Biochemist: The target is a STAS domain-containing protein from Paraburkholderia.

Target sequence: MAHRDVLSTTLEHRGDALVVTLAGRLDSSVAEKFHQMLRDAIVPTVRRLVIDFNGLDYINSAGLRIVLMVGKQIHGAEGRVIFVGLHGIVEEVFGTCGFLIIFDTAPSLEAALGAP

Starting binder sequence: MVSLEEFKEVLKELKKMAEEGVNSPDVAERKWKQLDDFEESIKENDPEKEEKYKLLNEMKRIVVEIYFFEIIEEKRRQ

Structural biologist: Every structure and every effect on binding here is computed, not measured.

Biochemist: Does Tyr53→Lys in the binder leave the target bound more firmly than the starting design does?

Structural biologist: No, about as firmly, by prediction. Neither side chain at this helix 3 position makes a steady contact with the target, which probably explains the indifference. The starting design remains the parent, on which the next edit is made.

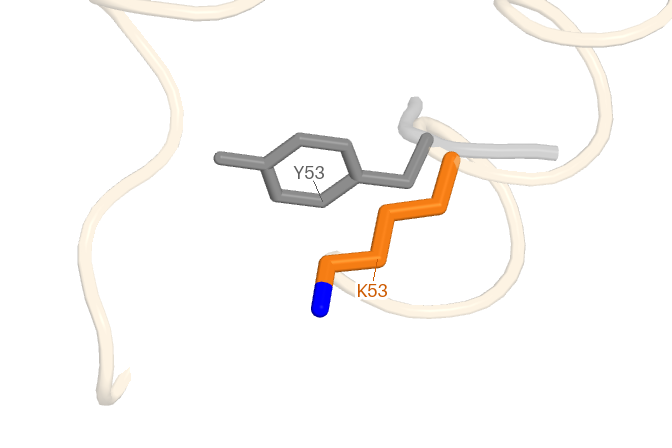
Binder Tyr53→Lys, with the old side chain gray and the new one orange; target residues, blue in these close-ups, are too distant to appear. Here and below, any dashes link polar atoms that lie close in one sampled model; the text follows the consensus of the predictions, so the two can differ.

Biochemist: Would Glu40→Lys + Arg61→Tyr + Val64→Pro give me a better binder?

Structural biologist: No, a predicted worse one, with no reliable placement on the target. In the parent, Glu40 hydrogen-bonds to target Ser28, Arg61 to the backbone of target Gly95 and Thr96, and Val64 rests against target Phe99 and Ile102. Proline could disrupt helix 3, but this step cannot separate the edits.

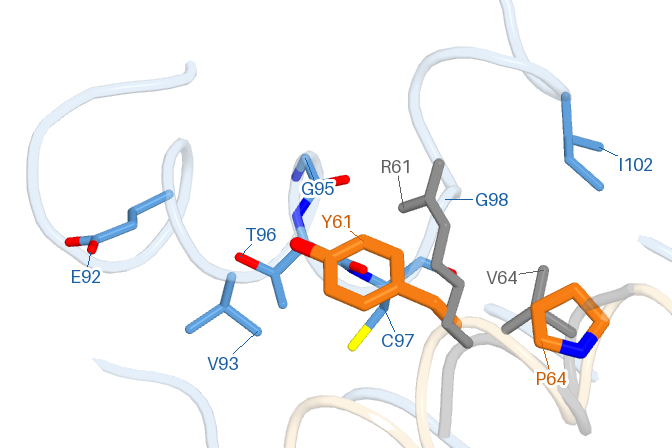
Binder Arg61→Tyr + Val64→Pro, laid onto the parent's pose, near target Gly95, Thr96, Cys97 and Ile102.

Biochemist: Does Glu40→Arg weaken or strengthen binding?

Structural biologist: Neither; predicted binding is steady, and the parent stays. Arginine keeps the hydrogen bond from helix 2 to target Ser28. A serine hydroxyl can donate or accept, which may be why either charge suits it.

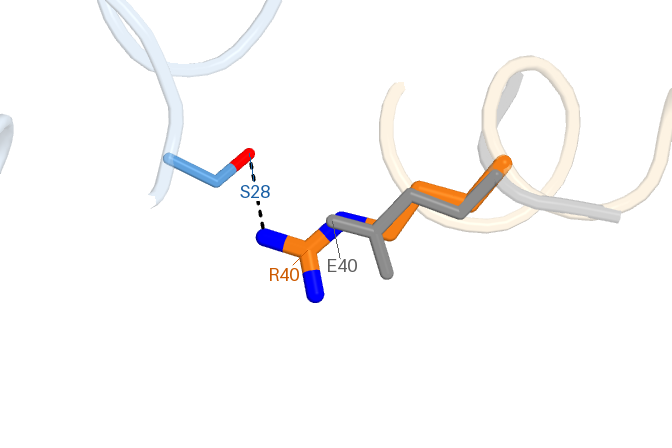
Binder Glu40→Arg beside target Ser28.

Biochemist: Is Lys60→Asn likely to hurt or help the interaction?

Structural biologist: It is predicted to hurt, so we keep lysine. From helix 3, Lys60 hydrogen-bonds to target Ser61 and lies against it and target Cys97. Asparagine may be too short to cover that surface, though the variant's pose is too uncertain to tell.

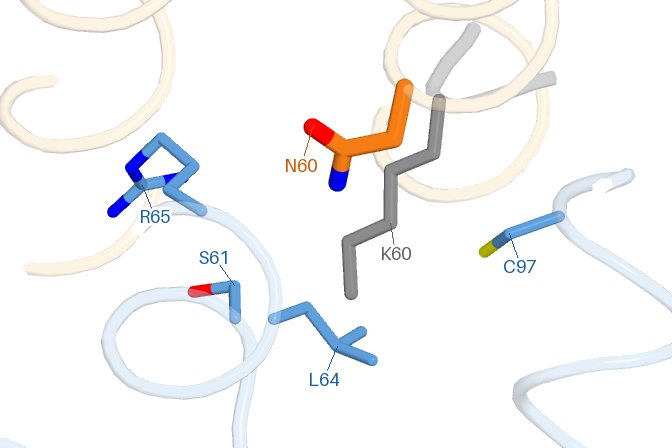
Binder Lys60→Asn among target Ser61, Leu64, Arg65 and Cys97.

Biochemist: Would swapping the parent for the Glu39→Asn variant improve our hit?

Structural biologist: No, the prediction is a setback. Glu39, in helix 2, hydrogen-bonds to both the backbone and side chain of target Ser61. Asparagine is shorter and uncharged, so it plausibly cannot hold both bonds, but no dependable pose emerges to show that.

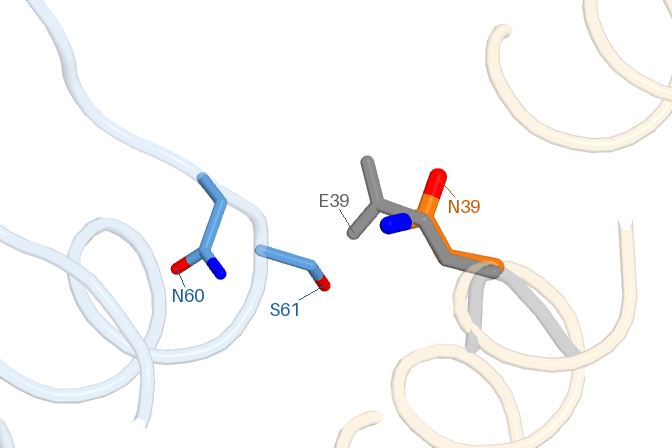
Binder Glu39→Asn near target Asn60 and Ser61.

Biochemist: What happens to binding with Lys60→Met?

Structural biologist: Predicted binding increases, and this becomes the parent. Methionine gives up the hydrogen bond to target Ser61 but still leans on that residue, and touches target Leu64 in place of Cys97. Binder Arg61 also loses its bond to target Gly95. Taken with the asparagine result, this suggests the site values a long, nonpolar side chain over hydrogen bonding.

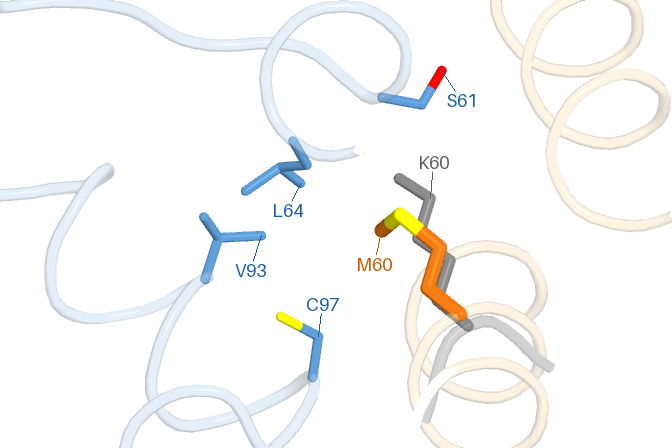
Binder Lys60→Met among target Ser61, Leu64, Val93 and Cys97.

Biochemist: Does Lys75→Arg hold the target more firmly than this parent does?

Structural biologist: No, just as firmly in the model, so lysine stays. In helix 4, Lys75 hydrogen-bonds to the backbone of target Ile101. Arginine bonds to the backbones of both Ile101 and Ile102 and nestles against the latter, while binder Asn57 loses touch with target Thr96. The extra bond brings no evident net gain.

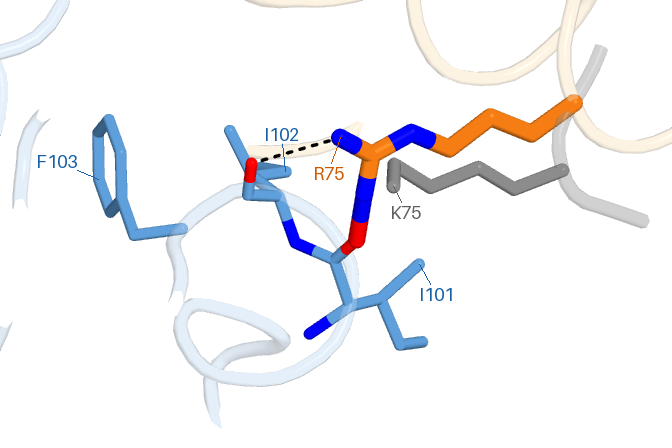
Binder Lys75→Arg beside target Ile101, Ile102 and Phe103.

Biochemist: Would ordering Pro25→Tyr get me a better binder?

Structural biologist: No, it is expected to be worse, and we leave it out. Both residues only graze target Lys72, so the contacts don't explain the loss. Proline may help shape helix 2 of the binder.

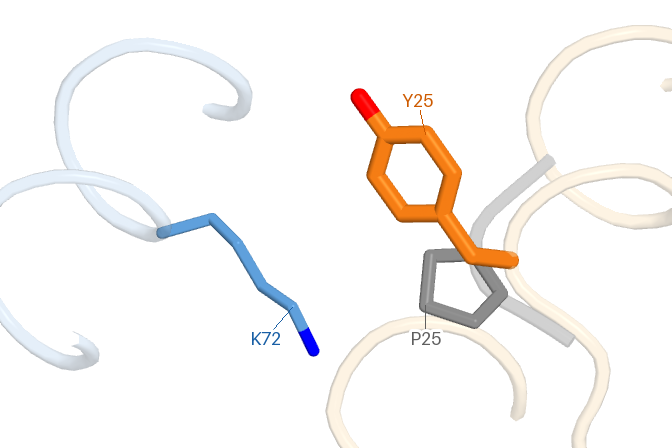
Binder Pro25→Tyr near target Lys72.

Biochemist: Does Glu29→Gln + Asn57→Phe + Ile71→Val strengthen or weaken binding?

Structural biologist: It weakens predicted binding greatly, and the binder has no convincing pose. In the parent, Glu29 brushes target Met69, Asn57 meets target Thr96, and Ile71 sits against target His75. This step alone cannot assign the blame, and none of the edits is kept.

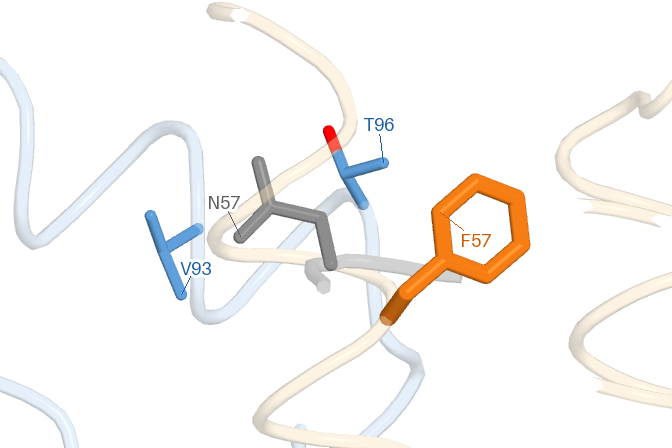
Binder Asn57→Phe near target Val93 and Thr96.

Biochemist: Is Ile71→Lys likely to help or hurt?

Structural biologist: It likely hurts, according to the prediction. Lysine still reaches from helix 4 to target His75, and binder Met60 gains contact with target Cys97, so no lost contact accounts for it. Perhaps a charge is unwelcome so near target Ile102. The parent stands.

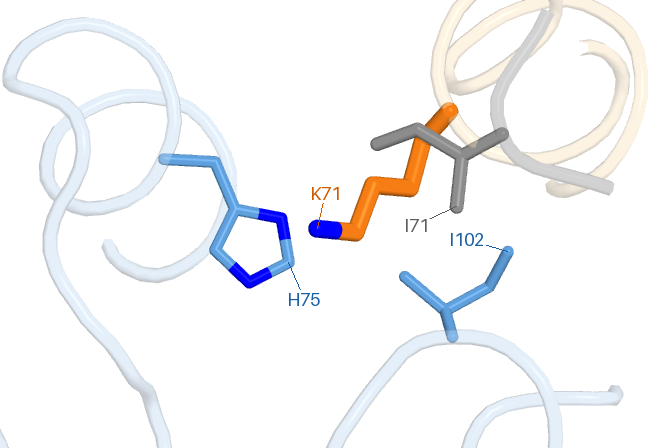
Binder Ile71→Lys near target His75 and Ile102.

Biochemist: Would switching to the Ile71→Val variant improve our hit?

Structural biologist: Yes, a predicted improvement, and it becomes the parent. Valine, one carbon smaller, only skims target His75 and Ile102, and binder Asn57 slips off target Thr96. Those lighter contacts don't explain the gain, though a compact nonpolar group may let helix 4 settle more easily. The earlier triple's loss therefore probably involves Gln29 or Phe57.

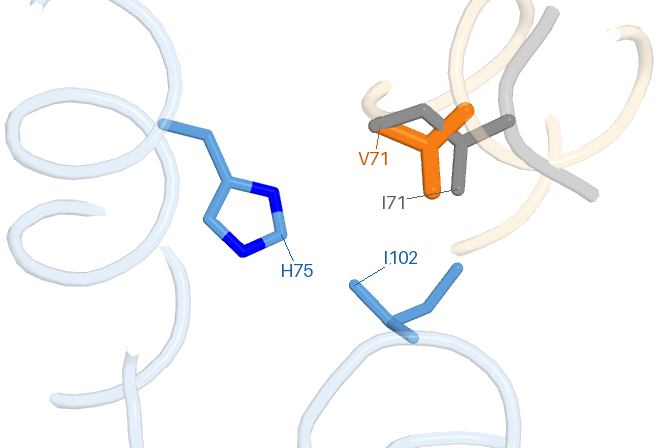
Binder Ile71→Val near target His75 and Ile102.

Biochemist: If I introduce Glu39→Gln + Tyr67→Phe + Phe68→Tyr, what happens to binding?

Structural biologist: Computed binding decreases, so the parent stays. Gln39 keeps the bonds to target Ser61, and Phe67 keeps tyrosine's contacts with target Leu68 and Lys72. In the binder's loop, Phe68 fits among target Leu68, Gly71, Lys72, Ile102 and Phe103. Tyr68 leaves Gly71 and adds hydrogen bonds to target His75 and the Lys72 backbone, while binder Arg61 loses its bond to target Thr96. A hydroxyl may suit that largely nonpolar pocket poorly, but no edit is isolated.

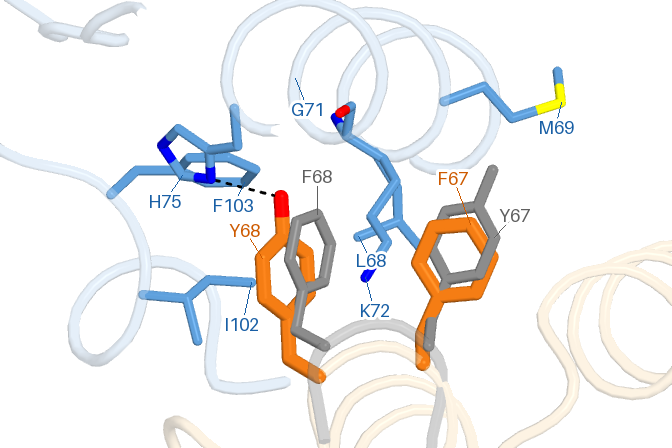
Binder Tyr67→Phe + Phe68→Tyr among target Leu68, Gly71, Lys72, His75, Ile102 and Phe103.

Biochemist: With Val71 in place, does Lys75→Arg bind the target more firmly?

Structural biologist: No, predicted binding is about the same, and it isn't adopted here. Lysine simply rests on target Ile101, whereas arginine bonds to the backbones of target Ile101 and Ile102 and forms a salt bridge with target Asp104. Such polar contacts may only repay the cost of displacing water.

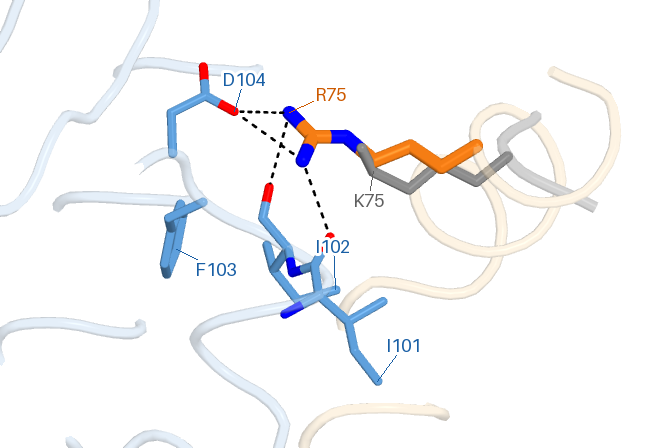
Binder Lys75→Arg beside target Ile101, Ile102, Phe103 and Asp104.

Biochemist: Would Arg61→Gln + Tyr67→Phe + Val71→Ala make a better binder?

Structural biologist: No, a much worse one by prediction, so all are dropped. Gln61 still touches target Cys97, but loses arginine's bond to the target Thr96 backbone and its contact with target Gly98. Phe67 preserves tyrosine's contacts, Ala71 no longer reaches target Ile102, and binder Met60 gains target Cys97. The shortening at binder positions 61 and 71 looks suspect, though neither is tested alone.

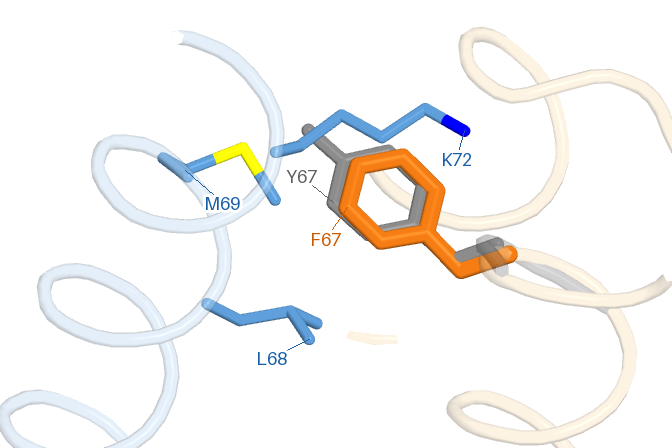
Binder Tyr67→Phe near target Leu68, Met69 and Lys72.

Biochemist: Does Asp36→Glu + Asn57→Arg + Lys75→Arg weaken or strengthen binding?

Structural biologist: It strengthens predicted binding greatly, and all three enter the parent. In helix 2, Glu36 keeps aspartate's salt bridge to target Arg65, trading hydrogen bonds to target Ser61 and Ala62 for broader packing. Asn57 only grazed target Val93 and Thr96, but Arg57 forms a salt bridge with target Glu92. Arg75 again reaches target Asp104.

Elsewhere, binder Trp32, Met60 and Val64 gain contact with target Ser61, Cys97 and Leu68, respectively, while binder Glu39 packs less against Ser61. Since Arg75 alone was neutral, the gain presumably needs at least one of the other edits.

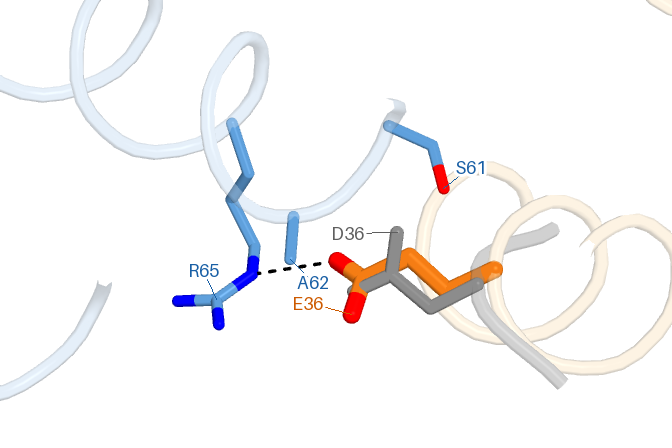
Binder Asp36→Glu beside target Ser61, Ala62 and Arg65.

Biochemist: Is Trp32→Ala + Gln34→Glu + Arg76→Leu likely to hurt or help the interaction?

Structural biologist: It is predicted to hurt badly, so the parent stays. From helix 2, Trp32 hydrogen-bonds to the backbone of target Ser61 and covers target Ser61, Leu64, Arg65 and Leu68. Alanine retains only Arg65, and binder Met60 and Arg61 also lose some packing. Binder positions 34 and 76 have no steady target contact before or after, making the missing ring the likeliest cause, though not an isolated one.

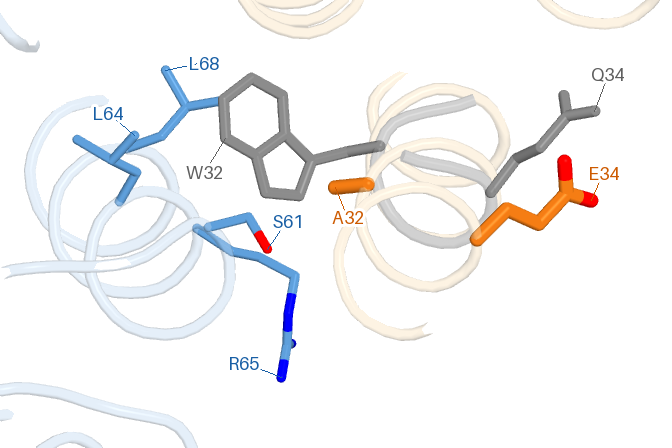
Binder Trp32→Ala + Gln34→Glu, with target Ser61, Leu64, Arg65 and Leu68.

Biochemist: Would replacing the parent with the Arg57→Leu variant improve our hit?

Structural biologist: No, it is a large predicted setback, without a trustworthy pose. Leucine cannot form the salt bridge from helix 3 to target Glu92. Earlier parents docked with asparagine and no such bridge, so a nonpolar group may also be a poor fit here. That would agree with the loss in the triple containing Phe57.

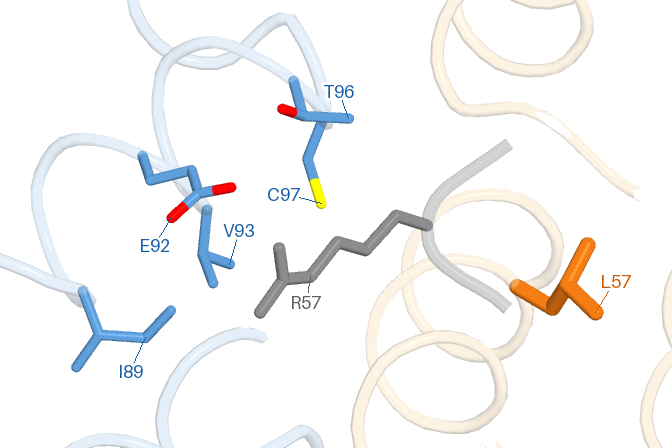
Binder Arg57→Leu near target Ile89, Glu92, Val93, Thr96 and Cys97.

Biochemist: What does Leu35→Gln do to binding?

Structural biologist: Modelled binding drops sharply, so leucine stays. Either residue makes only glancing contact with target Ser61, but with glutamine, binder Trp32 no longer packs against that serine. Leu35 may support the tryptophan or the binder's core, which a polar amide would do poorly.

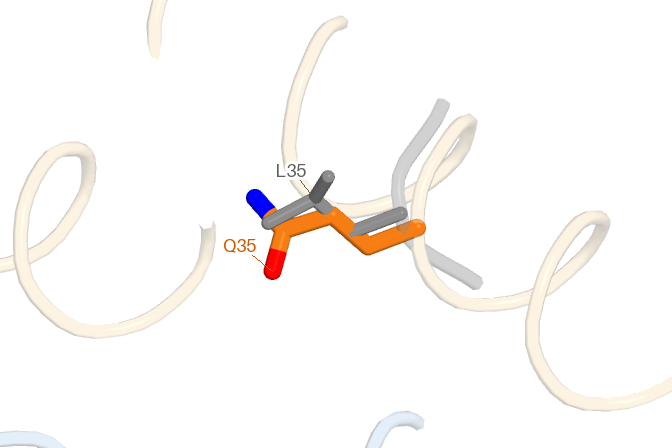
Binder Leu35→Gln, with no target residue close enough to be drawn.

Biochemist: Does Trp32→Arg leave the target bound more firmly than the parent does?

Structural biologist: No, far less firmly by prediction, and the pose becomes uncertain. Arginine is long, but lacks the broad ring that covers target Leu64 and Leu68, and would bring a positive charge near target Arg65. Together with the alanine-containing variant, this suggests the site needs aromatic bulk.

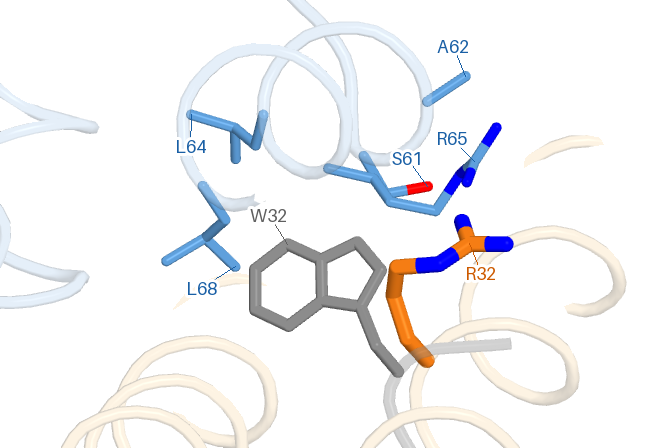
Binder Trp32→Arg among target Ser61, Ala62, Leu64, Arg65 and Leu68.

Biochemist: Which design comes out best overall?

Structural biologist: The current parent, carrying Asp36→Glu + Asn57→Arg + Lys60→Met + Ile71→Val + Lys75→Arg. It is predicted to bind far better than the start, with a confidently modelled interface.

Final binder sequence: MVSLEEFKEVLKELKKMAEEGVNSPDVAERKWKQLEDFEESIKENDPEKEEKYKLLREMMRIVVEIYFFEVIEERRRQ

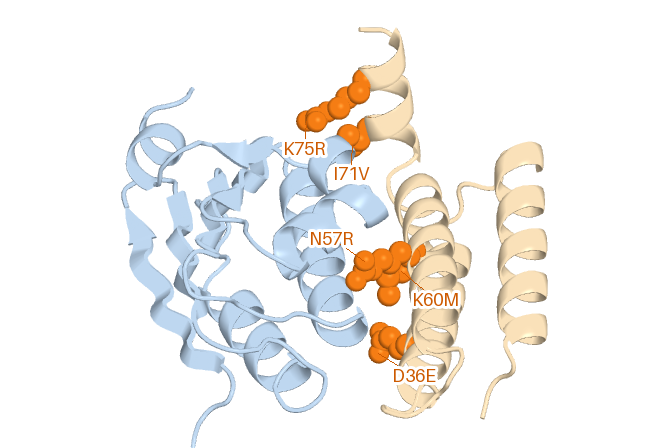
The final complex, with the target pale blue, the binder pale orange and the side chains that differ from the start as orange spheres.

Biochemist: What does this target want from a binder?

Structural biologist: The predictions favor nonpolar cover for the target's Leu64, Leu68, Phe99 and Ile102. The binder supplies it with Trp32, apparently supported by Leu35, a long uncharged Met60, and a compact Val71. Binder Val64, Tyr67 and Phe68 share that surface, although they were only ever changed in combinations.

Around it, the predictions favor polar side chains with enough reach: binder Glu39 for target Ser61, Glu36 for target Arg65, Arg57 for target Glu92, and Arg61 for the target backbone near Gly95. The evidence for Glu36 and Arg61 comes only from combined edits. Binder position 40 tolerates glutamate or arginine, position 53 tyrosine or lysine, and position 75 lysine or arginine.

In the binder, the predictions argue against replacing Trp32, putting asparagine at 39 or 60, leucine at 57, lysine at 71, glutamine at 35 or tyrosine at 25. They also suggest that an added hydrogen bond is no guarantee of a gain in predicted binding, and that residues with little target contact can still matter.